# Reading a minibinder's interface with an Imm26 family immunity protein

We start with a 72-residue helical minibinder set against an Imm26 family immunity protein from Gammaproteobacteria. Every complex here is modelled, so all binding outcomes are predictions rather than measurements.

Target: MKPLIKPEPGDLFYIPALNISDVNGFVLARYIEFIKPNLGYLIEVFDHFYTEPPEKKSDVDMSDRLFRPIFCSMRFSDIPKWKILFSDLDYDKSKSGYERISFAFDGSIWIGGVSKKVKSEQLINIEPSICWRMDHIVFRTIAHLKGLVQKK

Starting binder: QFKFLLKLLKGFDEPIRQFFMEVLENFEDMSPKKQLKVLATLLKQLIKYSDPYDKKKVKRVIKSLEEELKRN

The predicted pose of the binder on its target:
Amino acid sequence: MKPLIKPEPGDLFYIPALNISDVNGFVLARYIEFIKPNLGYLIEVFDHFYTEPPEKKSDVDMSDRLFRPIFCSMRFSDIPKWKILFSDLDYDKSKSGYERISFAFDGSIWIGGVSKKVKSEQLINIEPSICWRMDHIVFRTIAHLKGLVQKK
Amino acid sequence: QFKFLLKLLKGFDEPIRQFFMEVLENFEDMSPKKQLKVLATLLKQLIKYSDPYDKKKVKRVIKSLEEELKRN
């Protein structure tokens, strides 16, 4: 029987990937917050590619994102694929710039937990408020590492 | 060819379908044949990361892309 594992805000976990040279490895992602009522788990994926697991949290590069933050479906069966490497007991969502993270809804923009009605033109370059499956996040990660999409 | 791509990707969830279209937009200056090659190459590399539920779907999409490439 597999144990039930729930991530905590600030947990760092790895996403398996391939880089532009087809080398197997991973990038790191951080769980930011569960967004009520039904938006899901907000995560950020960092752009540093690793071939070996970092041994200490101080070896982790969190300076830049690979792509803008997304909502993720973190079902129990999915989490064991993405092993939690480190936790951060002092994490607060302000470390991730939560107040500046934005998502597009129909007719609205969500910024840091606050929704505002906007014209559709203002939503063109904003991340859609769609929940990603973990395997599809791997697809997005690989495409970015290979330079197949524009960095946003 | 746009209709072909939309039909081919119809079985995927909305986030990943939009994402694959974004990949193809990045290569819109390429010929339609080359765009299909980019997508097929990407999917062949991604299949090992697919959930078992989706692997049949990914394999079917790859096969359809390869058949379309042979016709042209």

The binder's second and third helices lie against the target's helix from Met134 to Lys146 and its flanking loops. Nonpolar side chains meet the target's Trp132, Phe139 and Leu148, while acidic ones reach its Arg133 and Lys152. Each trial mutates the best binder so far, called the parent.

## Trial 1

Take phenylalanine in place of Leu43, a third-helix residue with no steady target contact. Is this predicted to strengthen or weaken binding?

Predicted to strengthen it greatly, and the variant becomes the parent. Phe43 makes no steady contact either. Binder Gln45 gains the target's Leu18, and binder Asp13 loses its salt bridge to Arg133. These contacts hardly explain the gain; better packing within the binder is one possibility.

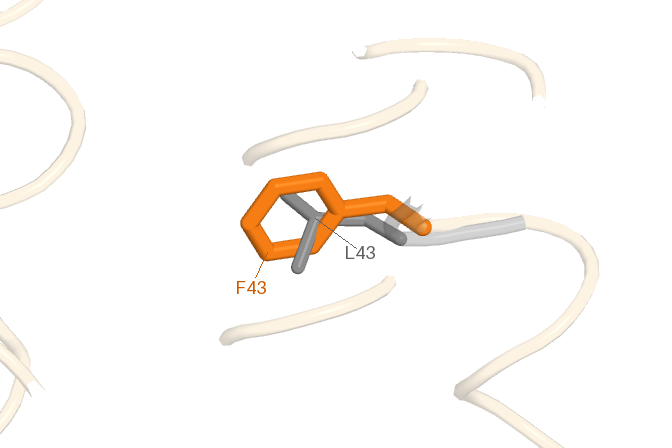
Phenylalanine in place of Leu43, with the old side chain gray and the new orange; target residues, blue in these close-ups, are too distant to appear here. In every panel, a dashed line is a polar contact in that particular model; only those that persist from model to model count as bonds in the text.

## Trial 2

Now try alanine in place of Phe19 and glutamate in place of Asp54. The second-helix ring touches the target's Trp132, Arg140, Ala143, His144 and Val149; the fourth-helix acid bonds to its Arg133 and His136. Does predicted binding rise?

No, it falls sharply, and no reliable complex emerges. Losing the ring probably leaves a cavity, though this pair cannot assign blame.

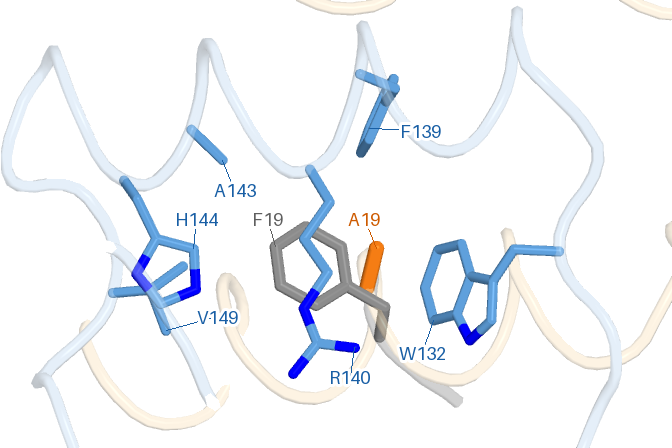
Alanine in place of Phe19, with target Trp132, Phe139, Arg140, Ala143, His144 and Val149.

## Trial 3

Consider methionine in place of Leu46, which rests on the target's Phe139 and Ile142. What is your estimate: stronger, weaker or unchanged binding?

Weaker, by this estimate. Met46 reaches the target's Asp135 and His136 and keeps Phe139, but leaves Ile142. Binder Gln45 and Lys48 lose their hydrogen bonds to the target, which may be the cost in this parent.

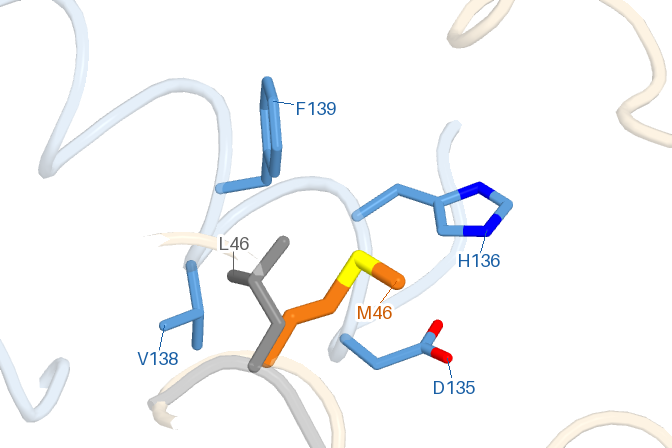
Methionine in place of Leu46, old binder overlaid on the new pose, with target Asp135, His136, Val138 and Phe139.

## Trial 4

Next comes alanine in place of Phe19 alone, shortening the side chain between the target's Trp132 and Val149. Is that expected to enhance or reduce affinity?

Expected to reduce it severely, with no dependable pose. The ring's broad nonpolar contact appears to anchor the second helix.

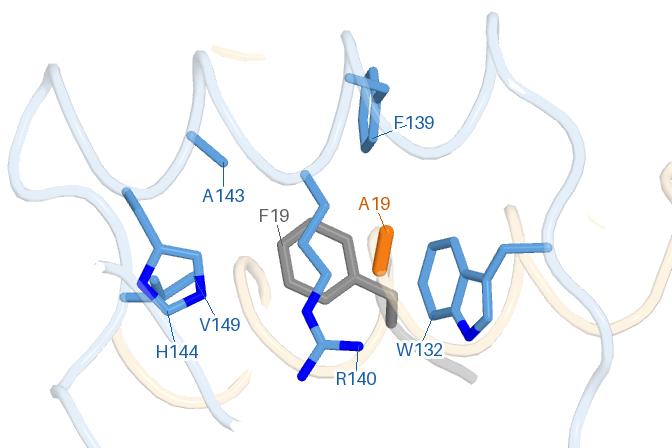
Alanine in place of Phe19, beside target Trp132, Phe139, Arg140, Ala143, His144 and Val149.

## Trial 5

Combine alanine in place of Phe19 with methionine in place of Leu46, altering contacts around the target's Trp132 and Phe139. Would you expect higher or lower binding than the parent's?

Lower, most likely. The binder shifts: Ala19 touches the target's Trp132, Phe139 and Arg140, and Met46 its Asp135 and Phe139. The predicted loss is milder than with alanine alone, perhaps because flexible methionine accommodates another placement.

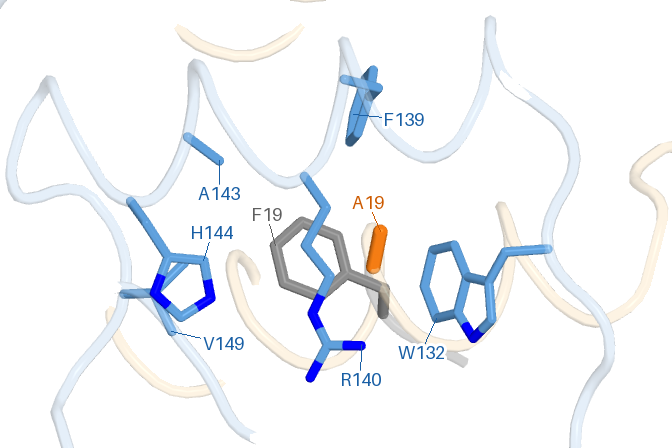
Alanine in place of Phe19, among target Trp132, Phe139, Arg140, Ala143, His144 and Val149.

## Trial 6

Put lysine in place of Ser50, valine in place of Asp51 and glutamine in place of Asp54. The loop serine grazes the target's Asp135 and Phe139, and both acids pair with its Arg133. Is binding predicted to strengthen or weaken?

Predicted to weaken greatly, leaving no credible pose. Removing both acids while adding a positive charge plausibly spoils the attraction to Arg133.

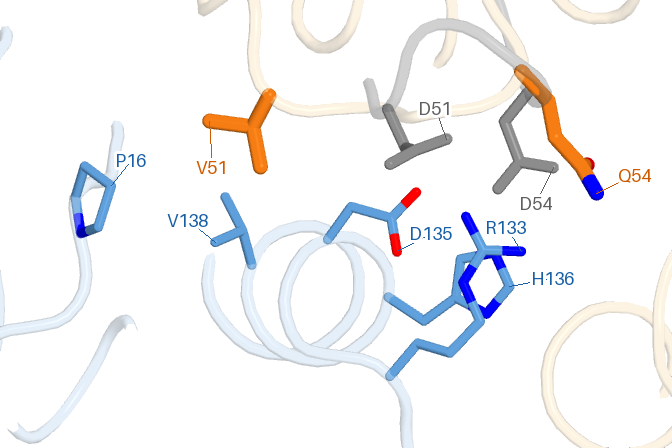
Valine in place of Asp51 and glutamine in place of Asp54, overlaid on the earlier pose, with target Pro16, Arg133, Asp135, His136 and Val138.

## Trial 7

Try serine in place of Pro15, which touches the target's Ile130 and Trp132, and glutamate in place of Tyr49, which covers its Pro16, Leu18, Val138 and Ile142. Does computed binding rise?

No, it drops steeply, and the pose moves. Ser15 keeps proline's partners, while Glu49 lies against the target's Val138, Phe139 and Ile142. A charge on that greasy surface is the likelier culprit.

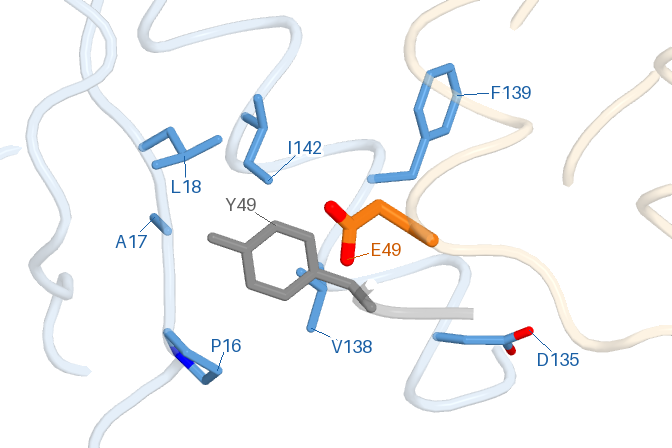
Glutamate in place of Tyr49, with target Pro16, Ala17, Leu18, Asp135, Val138, Phe139 and Ile142.

## Trial 8

Pair serine in place of Pro15, beside the target's Ile130, with serine in place of Asp54, the partner of its Arg133 and His136. Would you estimate that binding strengthens, weakens or holds?

It weakens greatly, by this estimate, and the model finds no convincing placement. The missing salt bridge is a reasonable suspect, although both mutations could contribute.

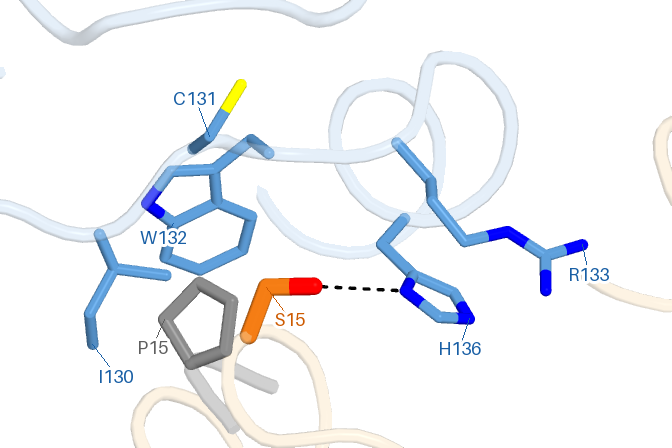
Serine in place of Pro15, with target Ile130, Cys131, Trp132, Arg133 and His136.

## Trial 9

Take leucine in place of Ile16, histidine in place of Gln45 and asparagine in place of Asp54. Ile16 touches the target's Trp132, His136 and Phe139; Gln45 hydrogen-bonds to its Asp22 and Lys146; Asp54 pairs with its Arg133. Is this expected to enhance or reduce affinity?

Expected to reduce it greatly. Leu16 loses Trp132, His45 bonds to the target's Asn24 instead, and Asn54 trades the salt bridge for a hydrogen bond to Asp135. Again the lost charge may matter.

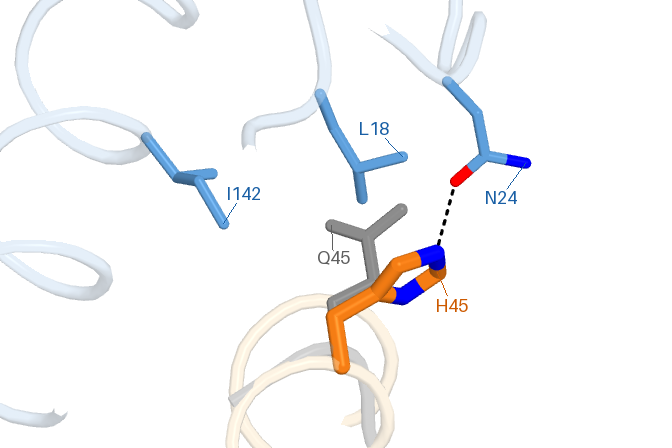
Histidine in place of Gln45, old binder overlaid on the new pose, with target Leu18, Asn24 and Ile142.

## Trial 10

Consider glutamate in place of Gln45, which bonds to the target's Asp22 and Lys146, with methionine in place of Leu46, which touches its Phe139 and Ile142. Should binding be higher or lower?

Higher, most likely, and both mutations enter the parent. Glu45 lies against the target's Leu18 and Ile142, Met46 spans its Asp135, His136 and Phe139, and binder Leu42 gains Phe139 and Ile142. Methionine alone fared worse, so its value seems to depend on its neighbour; glutamate is untested alone.

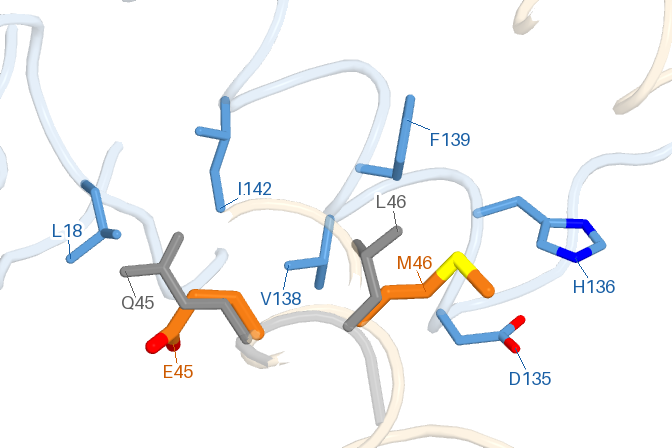
Glutamate in place of Gln45 and methionine in place of Leu46, old binder overlaid on the new pose, with target Leu18, Asp135, His136, Val138, Phe139 and Ile142.

## Trial 11

Now isolate serine in place of Pro15, which touches the target's Ile130. Is binding predicted to strengthen or weaken?

Neither; predicted binding stays about level, and the parent stands. Serine keeps the contact, suggesting that the accompanying mutations drove the losses in trials 7 and 8.

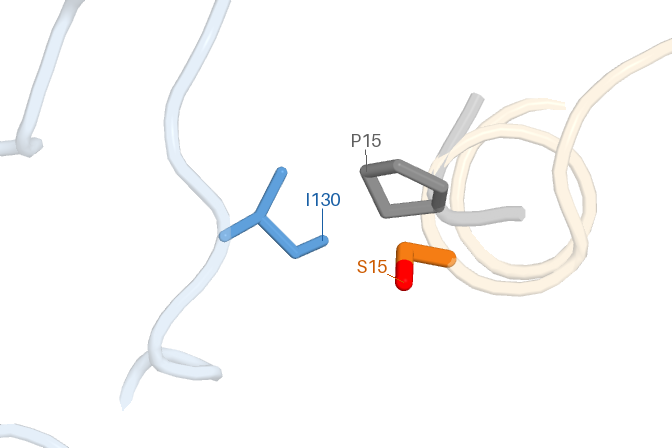
Serine in place of Pro15, beside target Ile130.

## Trial 12

Try histidine in place of Met46, which lies along the target's Asp135, His136 and Phe139. Does modelled binding rise?

No, it falls a long way. His46 keeps those partners and even hydrogen-bonds to Asp135, but binder Leu42 loses the target's Ala143 and Lys146. A rigid polar ring probably fits here less well than a pliable nonpolar chain.

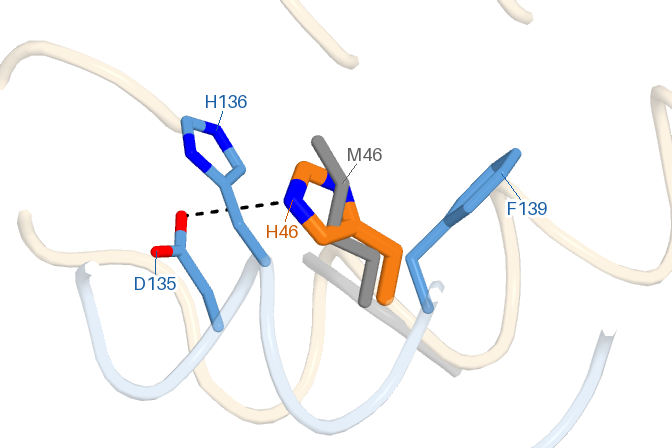
Histidine in place of Met46, with target Asp135, His136 and Phe139.

## Trial 13

Put valine in place of Ile16, isoleucine in place of Met30 and alanine in place of Asp51. Ile16 touches the target's His136, the loop methionine brushes its Leu148, and Asp51 now pairs with its Arg75. What is your estimate for binding?

Much weaker, by this estimate, without a trustworthy pose. Reduced packing and a lost salt bridge could each contribute.

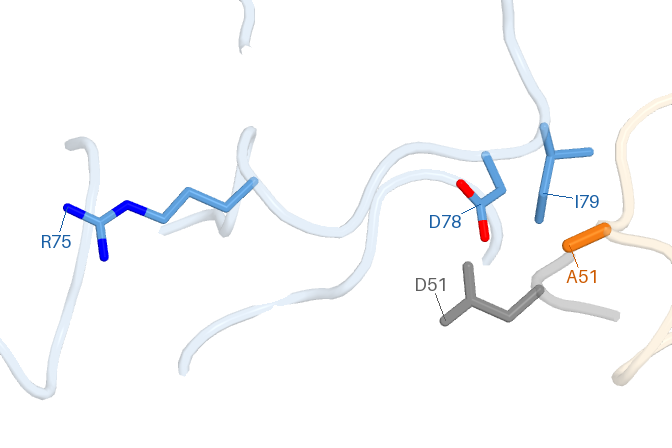
Alanine in place of Asp51, with target Arg75, Asp78 and Ile79.

## Trial 14

Take serine in place of Pro15, isoleucine in place of Phe27 and glutamate in place of Asp54, which contact the target's Ile130, Leu148 and Arg133 respectively. Is affinity expected to be enhanced or reduced?

Expected to be enhanced, and all three are carried forward. Each keeps its partner, Glu54 adds a hydrogen bond to the target's His136, and binder Asp51 returns to Arg133. The longer acid may suit this polar patch, but its effect is not isolated.

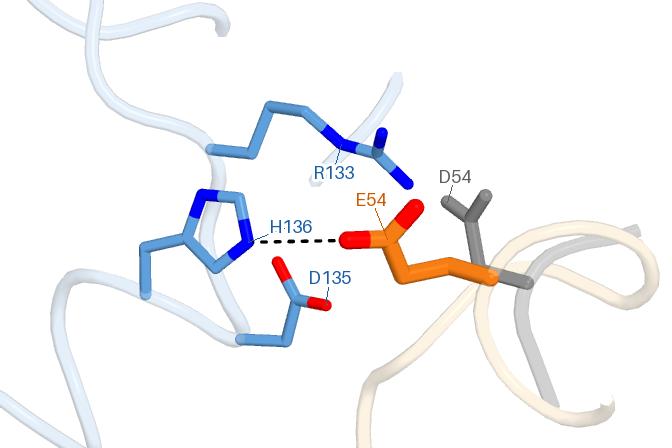
Glutamate in place of Asp54, with target Arg133, Asp135 and His136.

## Trial 15

Try alanine in place of Met46, aspartate in place of Tyr49 and threonine in place of Glu54. Met46 touches the target's Asp135, His136 and Phe139; Tyr49 its Pro16, Met134, Asp135 and Val138; Glu54 its Arg133 and His136. Would you expect higher or lower binding?

Far lower, most likely. Ala46 touches only the target's Val138 and Phe139, Asp49 turns to its Lys81, and Thr54 rests on Asp135. The new Lys81 salt bridge apparently cannot repay the lost packing and both Arg133 bridges.

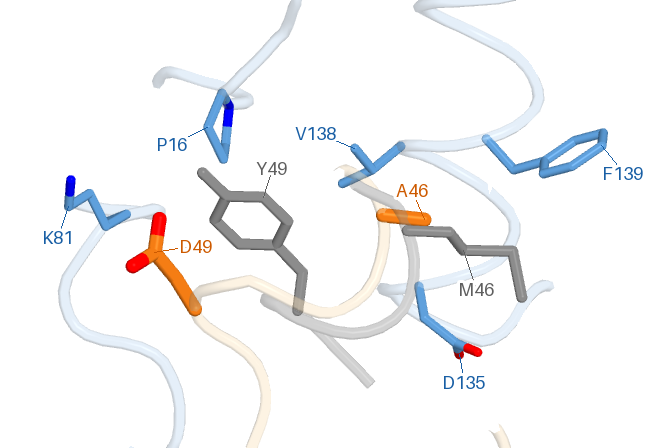
Aspartate in place of Tyr49 and alanine in place of Met46, old binder overlaid on the new pose, with target Pro16, Lys81, Asp135, Val138 and Phe139.

## Trial 16

Consider alanine in place of Ile16, arginine in place of Ser50 and alanine in place of Glu54. Ile16 touches the target's Trp132 and His136, Ser50 bonds to its Asp135, and Glu54 to its Arg133 and His136. Is binding predicted to strengthen or weaken?

Predicted to weaken greatly. Ala16 loses Trp132, and Ala54 holds no steady contact. Arg50 pairs with Asp135 but sits near Arg133, where repulsion may compound the loss of the acid.

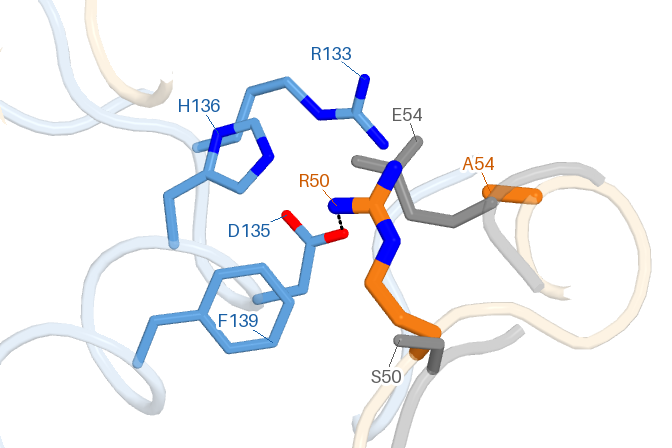
Arginine in place of Ser50 and alanine in place of Glu54, old binder overlaid on the new pose, with target Arg133, Asp135, His136 and Phe139.

## Trial 17

Put tyrosine in place of Phe43, histidine in place of Met46 and tryptophan in place of Lys48. The first two now touch the target's Phe139, while Lys48 has no steady partner. Does predicted binding rise?

No, it falls sharply, and no reliable pose remains. Histidine was damaging alone and may be enough to explain this.

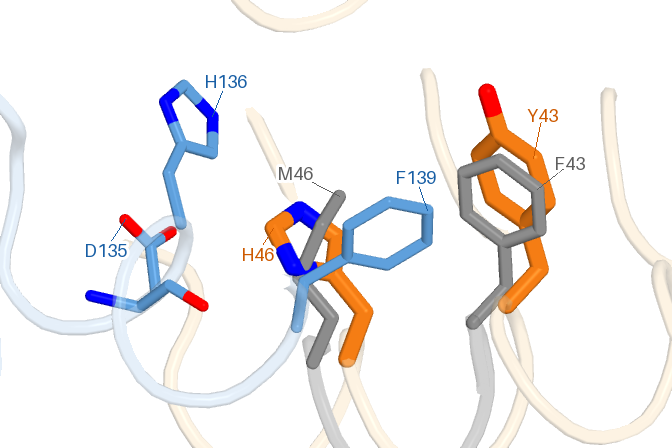
Histidine in place of Met46 and tyrosine in place of Phe43, with target Asp135, His136 and Phe139.

## What this target wants

The best design comes from trial 14 and is predicted to bind far better than the start, with a confidently modelled interface. It carries Ser15, Ile27, Phe43, Glu45, Met46 and Glu54.

Final binder: QFKFLLKLLKGFDESIRQFFMEVLENIEDMSPKKQLKVLATLFKEMIKYSDPYEKKKVKRVIKSLEEELKRN

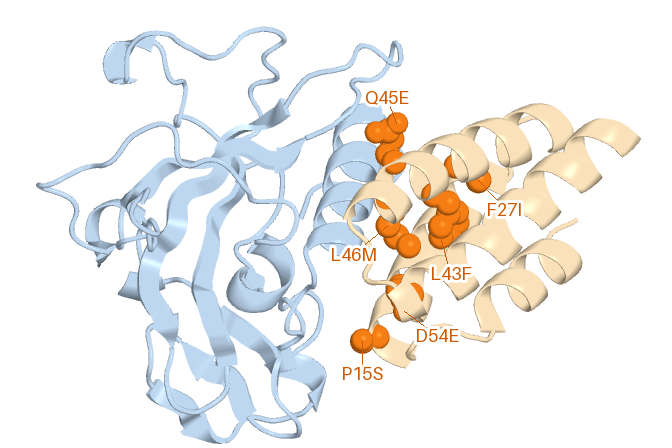
The final complex, target pale blue and binder pale orange, with side chains that differ from the start as orange spheres.

The predictions favor nonpolar cover around the target's Phe139: aromatic rings at binder positions 19 and 43, supported by Leu42 and by Met46 paired with Glu45. Binder Tyr49 covers the neighbouring Pro16 and Val138 patch, Ile16 meets Trp132, and Ile27 meets Leu148. Position 15 accepts proline or serine.

They also favor acids at binder positions 51 and 54, facing the target's Arg133. Every variant lacking either fares much worse, though always alongside other mutations. The clearest things to avoid are alanine at 19 and histidine at 46; acids at 49 and positive charges at 50 are suspect on evidence from combinations only.